Engineer: The nanobody covers a mostly helical surface of a molecular chaperone from Lachnospiraceae, where hydrophobic side chains lie among asparagines.

The target sequence is MEDNRKEQVEALEALKDYNPKICKALNEIIPELKGEKKEDTQEYVDHIFRGVNWELQVINGTLSLLNEKEEQISKSKLNDIIAHINDAYVSKMDEKLAQVIEEELLPFAKALGGCVEKALA

The starting nanobody is EVQLVESGGGLVQTGDSLRLSCAASGSTLSNYTSAWFRQAPGKQRELVARVYVIGLIIYADFAKVRFTISRDTAKQTVYLQMSSLRPEDTAVYYCAVENKDGAYWGQGTQVTVSS

How do they meet?

Analyst: Mainly through the binder's CDR2, which lies against target F49, I82 and Y89 and makes backbone hydrogen bonds to target N53, Q57, K75 and N86. Numbering is sequential along each chain, with no antibody scheme. Structures and outcomes alike come from computation, not from an assay. Each design is compared with the template, meaning the best design so far.

Engineer: Would the Y52->P design bind better or worse than the starting template?

Analyst: Far worse, by prediction. Binder Y52, in CDR2, rests against target I82, A83 and N86, and with proline no reliable complex emerges. Proline removes the aromatic surface and may also distort the backbone.

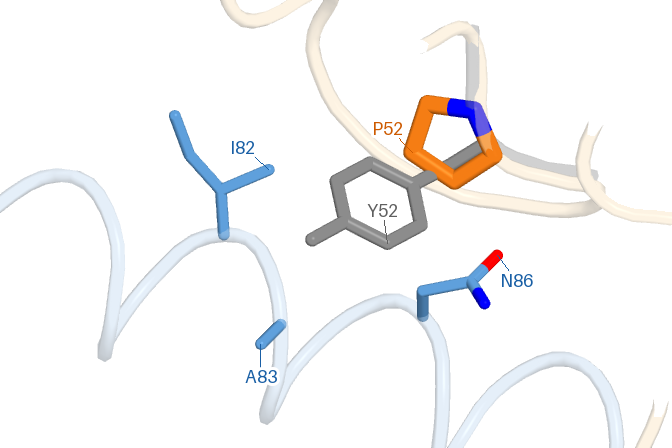
Y52->P laid onto the earlier design's pose, with the old side chain gray, the new one orange, and target I82, A83 and N86 blue. Dashes in these pictures mark polar contacts in a single prediction; a bond that most other predictions lack is treated as absent in the text.

Engineer: Does G55->N improve binding?

Analyst: No, it's predicted to be roughly neutral, so the template stays. Glycine and asparagine at this CDR2 position both just graze target N53. Binder I54 picks up a contact with target I85, without evident benefit.

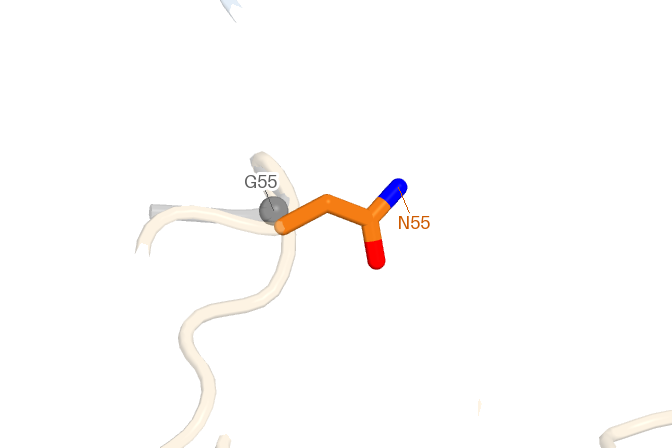
G55->N, with no target residue close enough to be drawn.

Engineer: How would you describe the impact of Y59->S?

Analyst: Negative, the prediction suggests. This CDR2 residue keeps its backbone hydrogen bond to target K75, but serine loses the ring's packing against target Q57, which probably explains the cost.

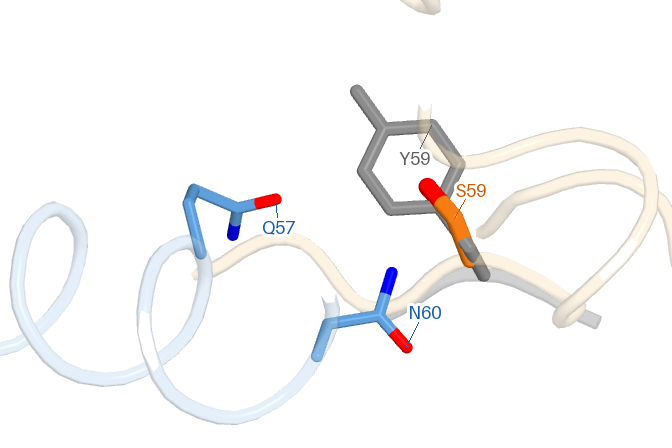
Y59->S beside target Q57 and N60.

Engineer: Can you tell me whether Y52->Q improves or worsens binding?

Analyst: It greatly worsens predicted binding, leaving no dependable pose. Glutamine can form hydrogen bonds, but apparently cannot replace the broad ring lying across target I82, A83 and N86.

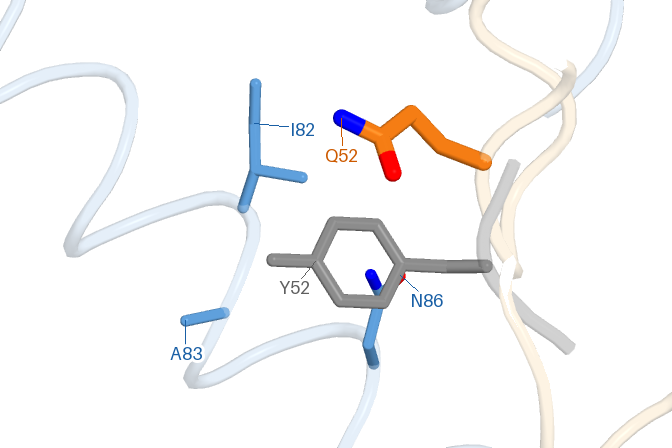
Y52->Q beside target I82, A83 and N86.

Engineer: Would I58->S bind better or worse than the template?

Analyst: Much worse, as modelled. Binder I58, in CDR2, sits against target N79 and I82, and the serine design cannot be placed with confidence. A small polar group is probably poor cover for the target's hydrophobic I82.

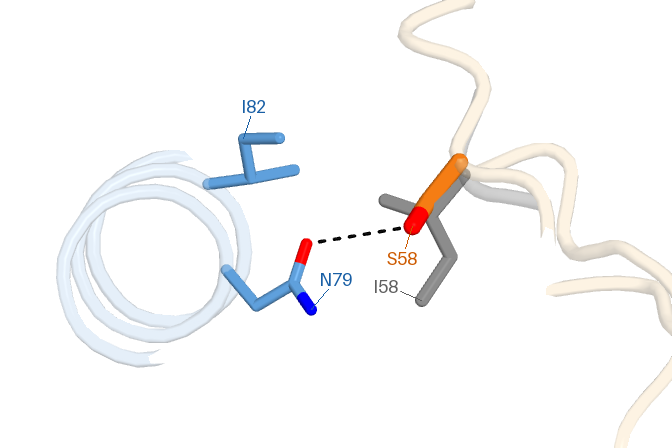
I58->S beside target N79 and I82.

Engineer: Does L56->I improve binding?

Analyst: No, computed binding is about the same, and leucine stays. In CDR2 it nestles among target F49, V52, N53, L56 and I82, of which isoleucine keeps V52, N53 and I82. Binder I54 gains target I85, while binder Y59 loses its bond to target K75 and binder K64 leaves target N60. A similarly sized hydrophobic residue seems to preserve enough packing.

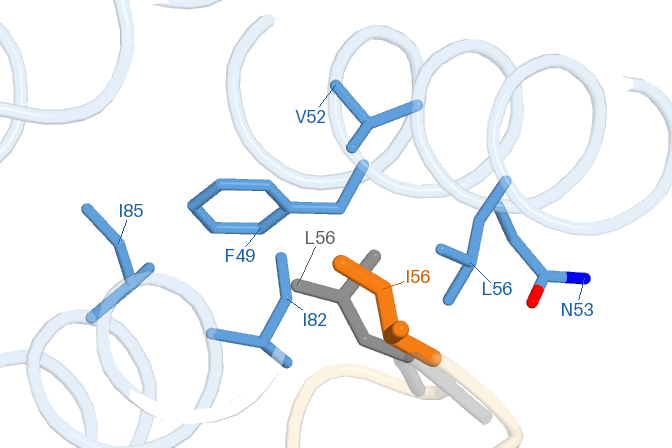
Binder L56->I among target F49, V52, N53, L56, I82 and I85.

Engineer: What impact does I57->L have?

Analyst: A strongly negative one, in the prediction. Binder I57, in CDR2, touches target N53 and hydrogen-bonds through its backbone to target N53 and Q57. Leucine gives no trustworthy pose. Isoleucine branches closer to the backbone, which may help hold the shape those bonds need.

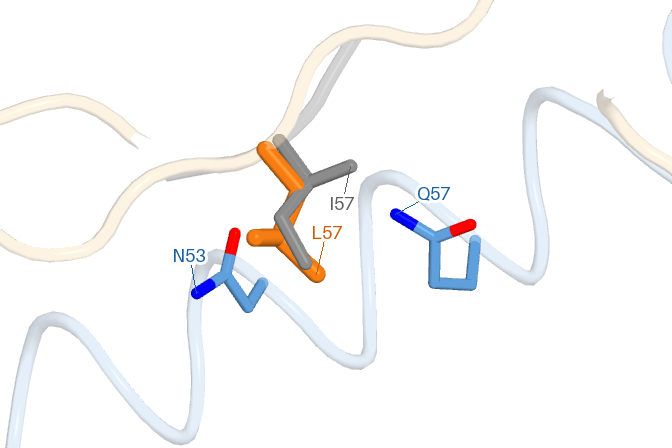
I57->L beside target N53 and Q57.

Engineer: Does V53->G improve or worsen binding?

Analyst: It's expected to worsen it sharply. Binder V53, in CDR2, leans on target Y89 and V90 while its backbone bonds to target N86. With glycine the placement becomes uncertain, plausibly because hydrophobic packing disappears and the loop loosens.

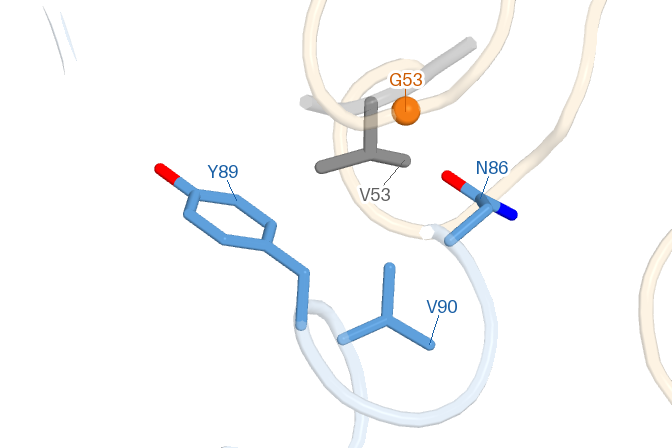
V53->G beside target N86, Y89 and V90.

Engineer: Would G55->Y bind better or worse than the template?

Analyst: Far worse, by prediction. Where glycine hardly meets target N53, tyrosine reaches target D46 and R50. Binder I54 gains target I85 but loses its backbone bond to target N86, and binder L56 loses target F49. Since asparagine is tolerated, the likely trouble is a bulky ring disturbing its neighbours.

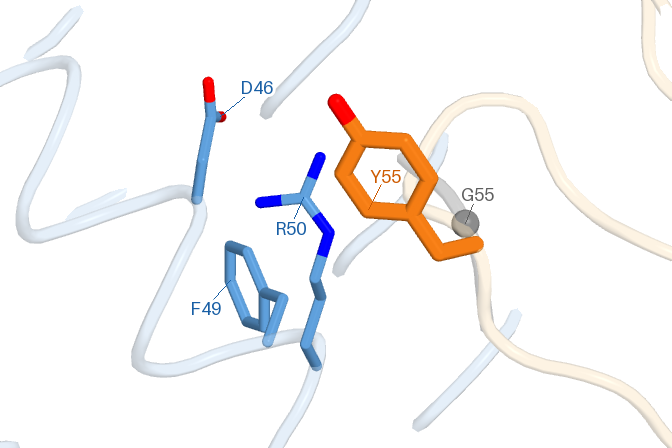
G55->Y beside target D46, F49 and R50.

Engineer: Does I57->Y improve binding?

Analyst: No, it makes modelled binding much worse. No convincing pose remains to support the backbone bonds to target N53 and Q57. Tyrosine, like leucine, lacks isoleucine's beta branch, which again suggests that shape matters here.

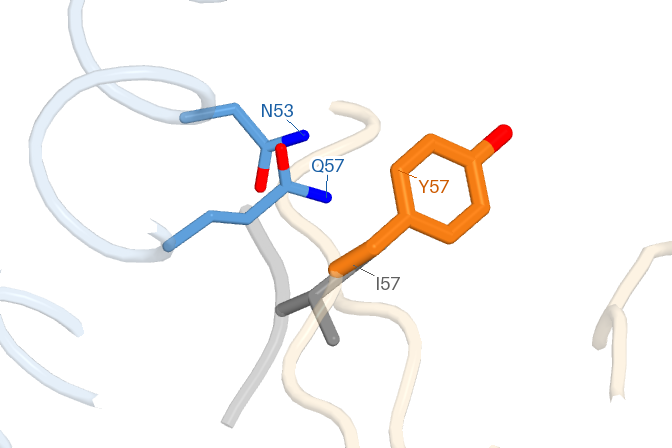
I57->Y beside target N53 and Q57.

Engineer: How would you describe the impact of T33->Y?

Analyst: Very negative, as computed. This CDR1 threonine only brushes target N86, and tyrosine only brushes target N86 and D87. Those contacts don't explain so large a drop.

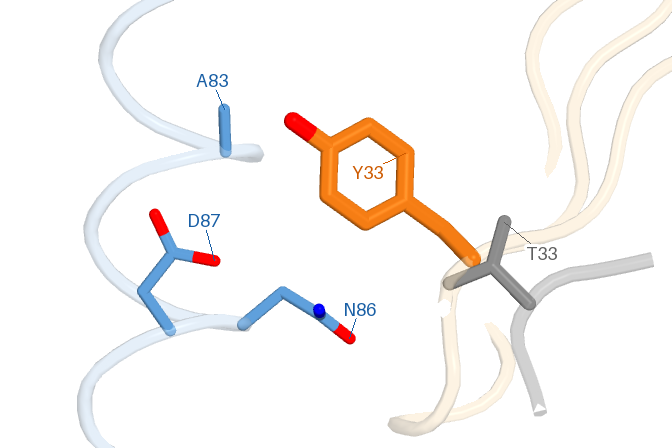
T33->Y beside target A83, N86 and D87.

Engineer: Can you tell me whether I54->V improves or worsens binding?

Analyst: It improves predicted binding, and this design becomes the template. At this CDR2 position, both residues contact target F49, N86 and Y89 and keep the backbone bond to N86, so the contacts leave the gain unexplained. Valine is also beta-branched but one carbon smaller, and may fit more easily.

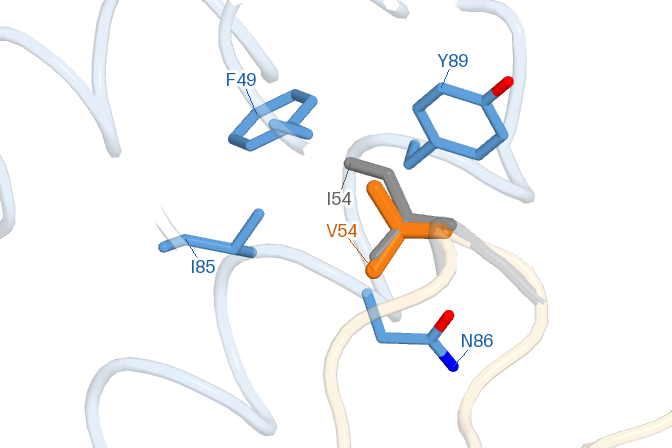
I54->V among target F49, I85, N86 and Y89.

Engineer: With binder V54 in place, would Y52->Q bind better or worse than the template?

Analyst: Far worse again, in the prediction. Without the ring against target I82, A83 and N86, there is still no reliable pose. The nearby valine apparently does not compensate.

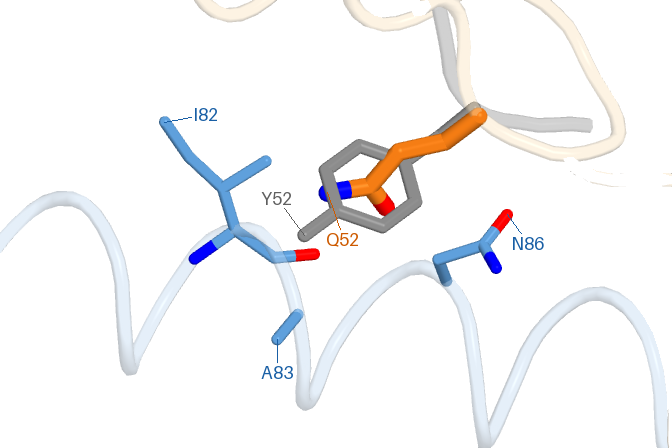
Y52->Q laid onto the earlier design's pose, beside target I82, A83 and N86.

Engineer: Does L56->G improve binding?

Analyst: No, it's predicted to make binding much worse. In this template the leucine contacts target F49, V52, N53, L56, I82 and I85. With glycine the binder adopts another pose, and this position merely skims target Y89. Given that isoleucine is tolerated, the site seems to need hydrophobic bulk.

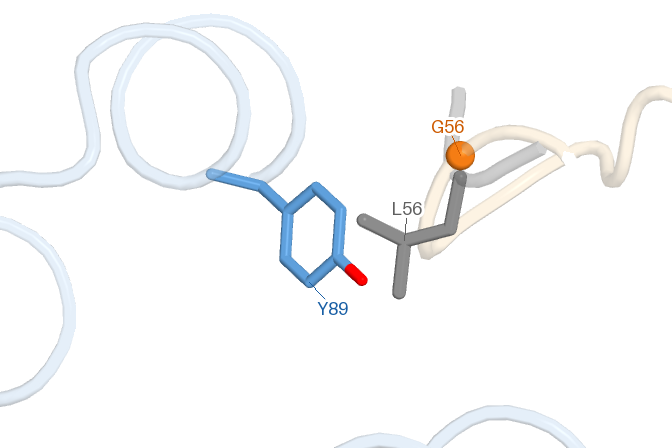
L56->G near target Y89, with the old binder laid onto the new pose.

Engineer: What is the impact of Y52->K?

Analyst: Strongly negative, as modelled. The pose changes: instead of meeting target I82, A83 and N86, lysine lies against target Y44 and forms a salt bridge with target D40, close to the like charge of target K38. As with proline and glutamine, losing the ring probably undermines the original site.

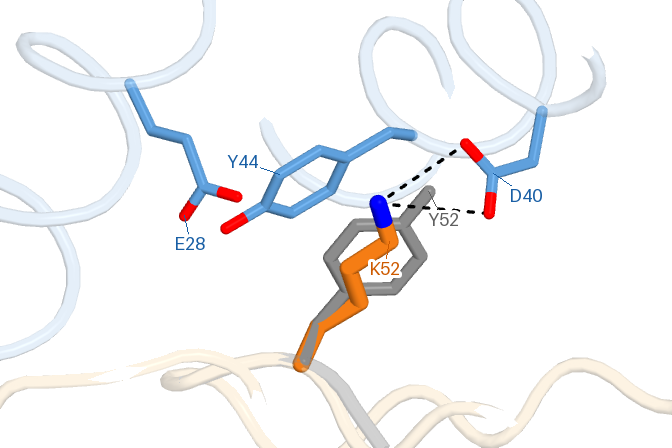
Y52->K near target E28, D40 and Y44, with the old binder laid onto the new pose.

Engineer: Does I58->G improve or worsen binding?

Analyst: It worsens computed binding. Packing against target N79 and I82 dwindles to a faint touch on N79, and binder L56 loses target N53 and L56. Binder G55 gains a backbone bond to target N53, and binder Y59 meets target N60. These may soften the loss relative to serine, though that substitution starts from a different template.

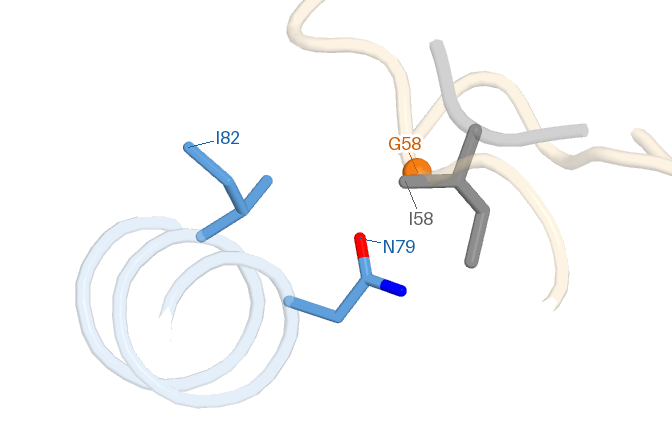
I58->G beside target N79 and I82.

Engineer: Would T33->N bind better or worse than the template?

Analyst: Better, by prediction, and the substitution is kept. Threonine scarcely reaches target N86, whereas asparagine hydrogen-bonds to it. Its amide seems to have the reach and geometry that both threonine and tyrosine lack, letting CDR1 engage a residue that CDR2 already holds.

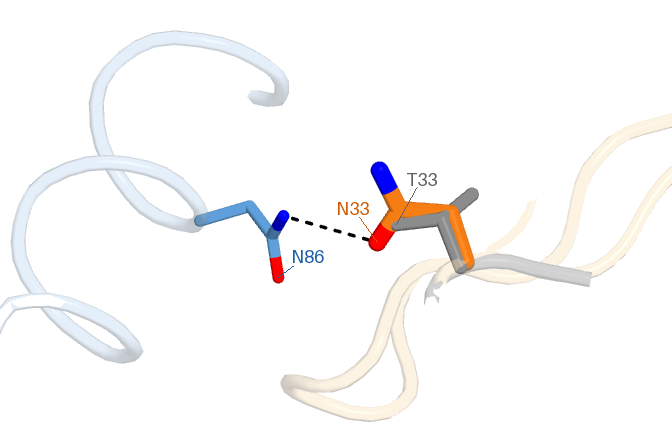
T33->N beside target N86.

Engineer: Which design is best overall?

Analyst: The one carrying I54->V and T33->N. It has a confidently modelled interface and is predicted to bind far better than the start.

Its sequence is EVQLVESGGGLVQTGDSLRLSCAASGSTLSNYNSAWFRQAPGKQRELVARVYVVGLIIYADFAKVRFTISRDTAKQTVYLQMSSLRPEDTAVYYCAVENKDGAYWGQGTQVTVSS

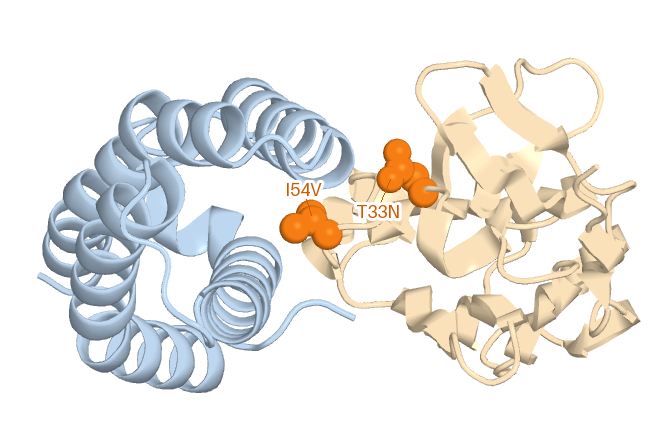
The whole final complex, with the target pale blue, the binder pale orange, and the side chains from I54->V and T33->N as orange spheres.

Engineer: So what does this target want from a binder?

Analyst: The predictions favor a closely fitted, largely hydrophobic CDR2. That means the ring of binder Y52 over target I82, A83 and N86, binder V53 against target Y89 and V90, and valine in preference to isoleucine at binder 54, beside target F49. Binder 56 takes leucine or isoleucine, binder I57 presents its backbone to target N53 and Q57, and binder I58 covers target N79 and I82.

Around that core, they favor asparagine at binder 33, joining the backbones of binder V53 and V54 in bonding to target N86, and tyrosine over serine at binder 59. The binder's framework D61 forms a salt bridge with target K75, though no substitution tests its worth.

They disfavor replacing binder Y52 with proline or a flexible polar residue, stripping the side chains at binder 53, 56 or 58, and putting tyrosine at binder 33, 55 or 57. Even conservative substitutions call for care: exchanging leucine and isoleucine is predicted to be neutral at binder 56 and very costly at binder 57.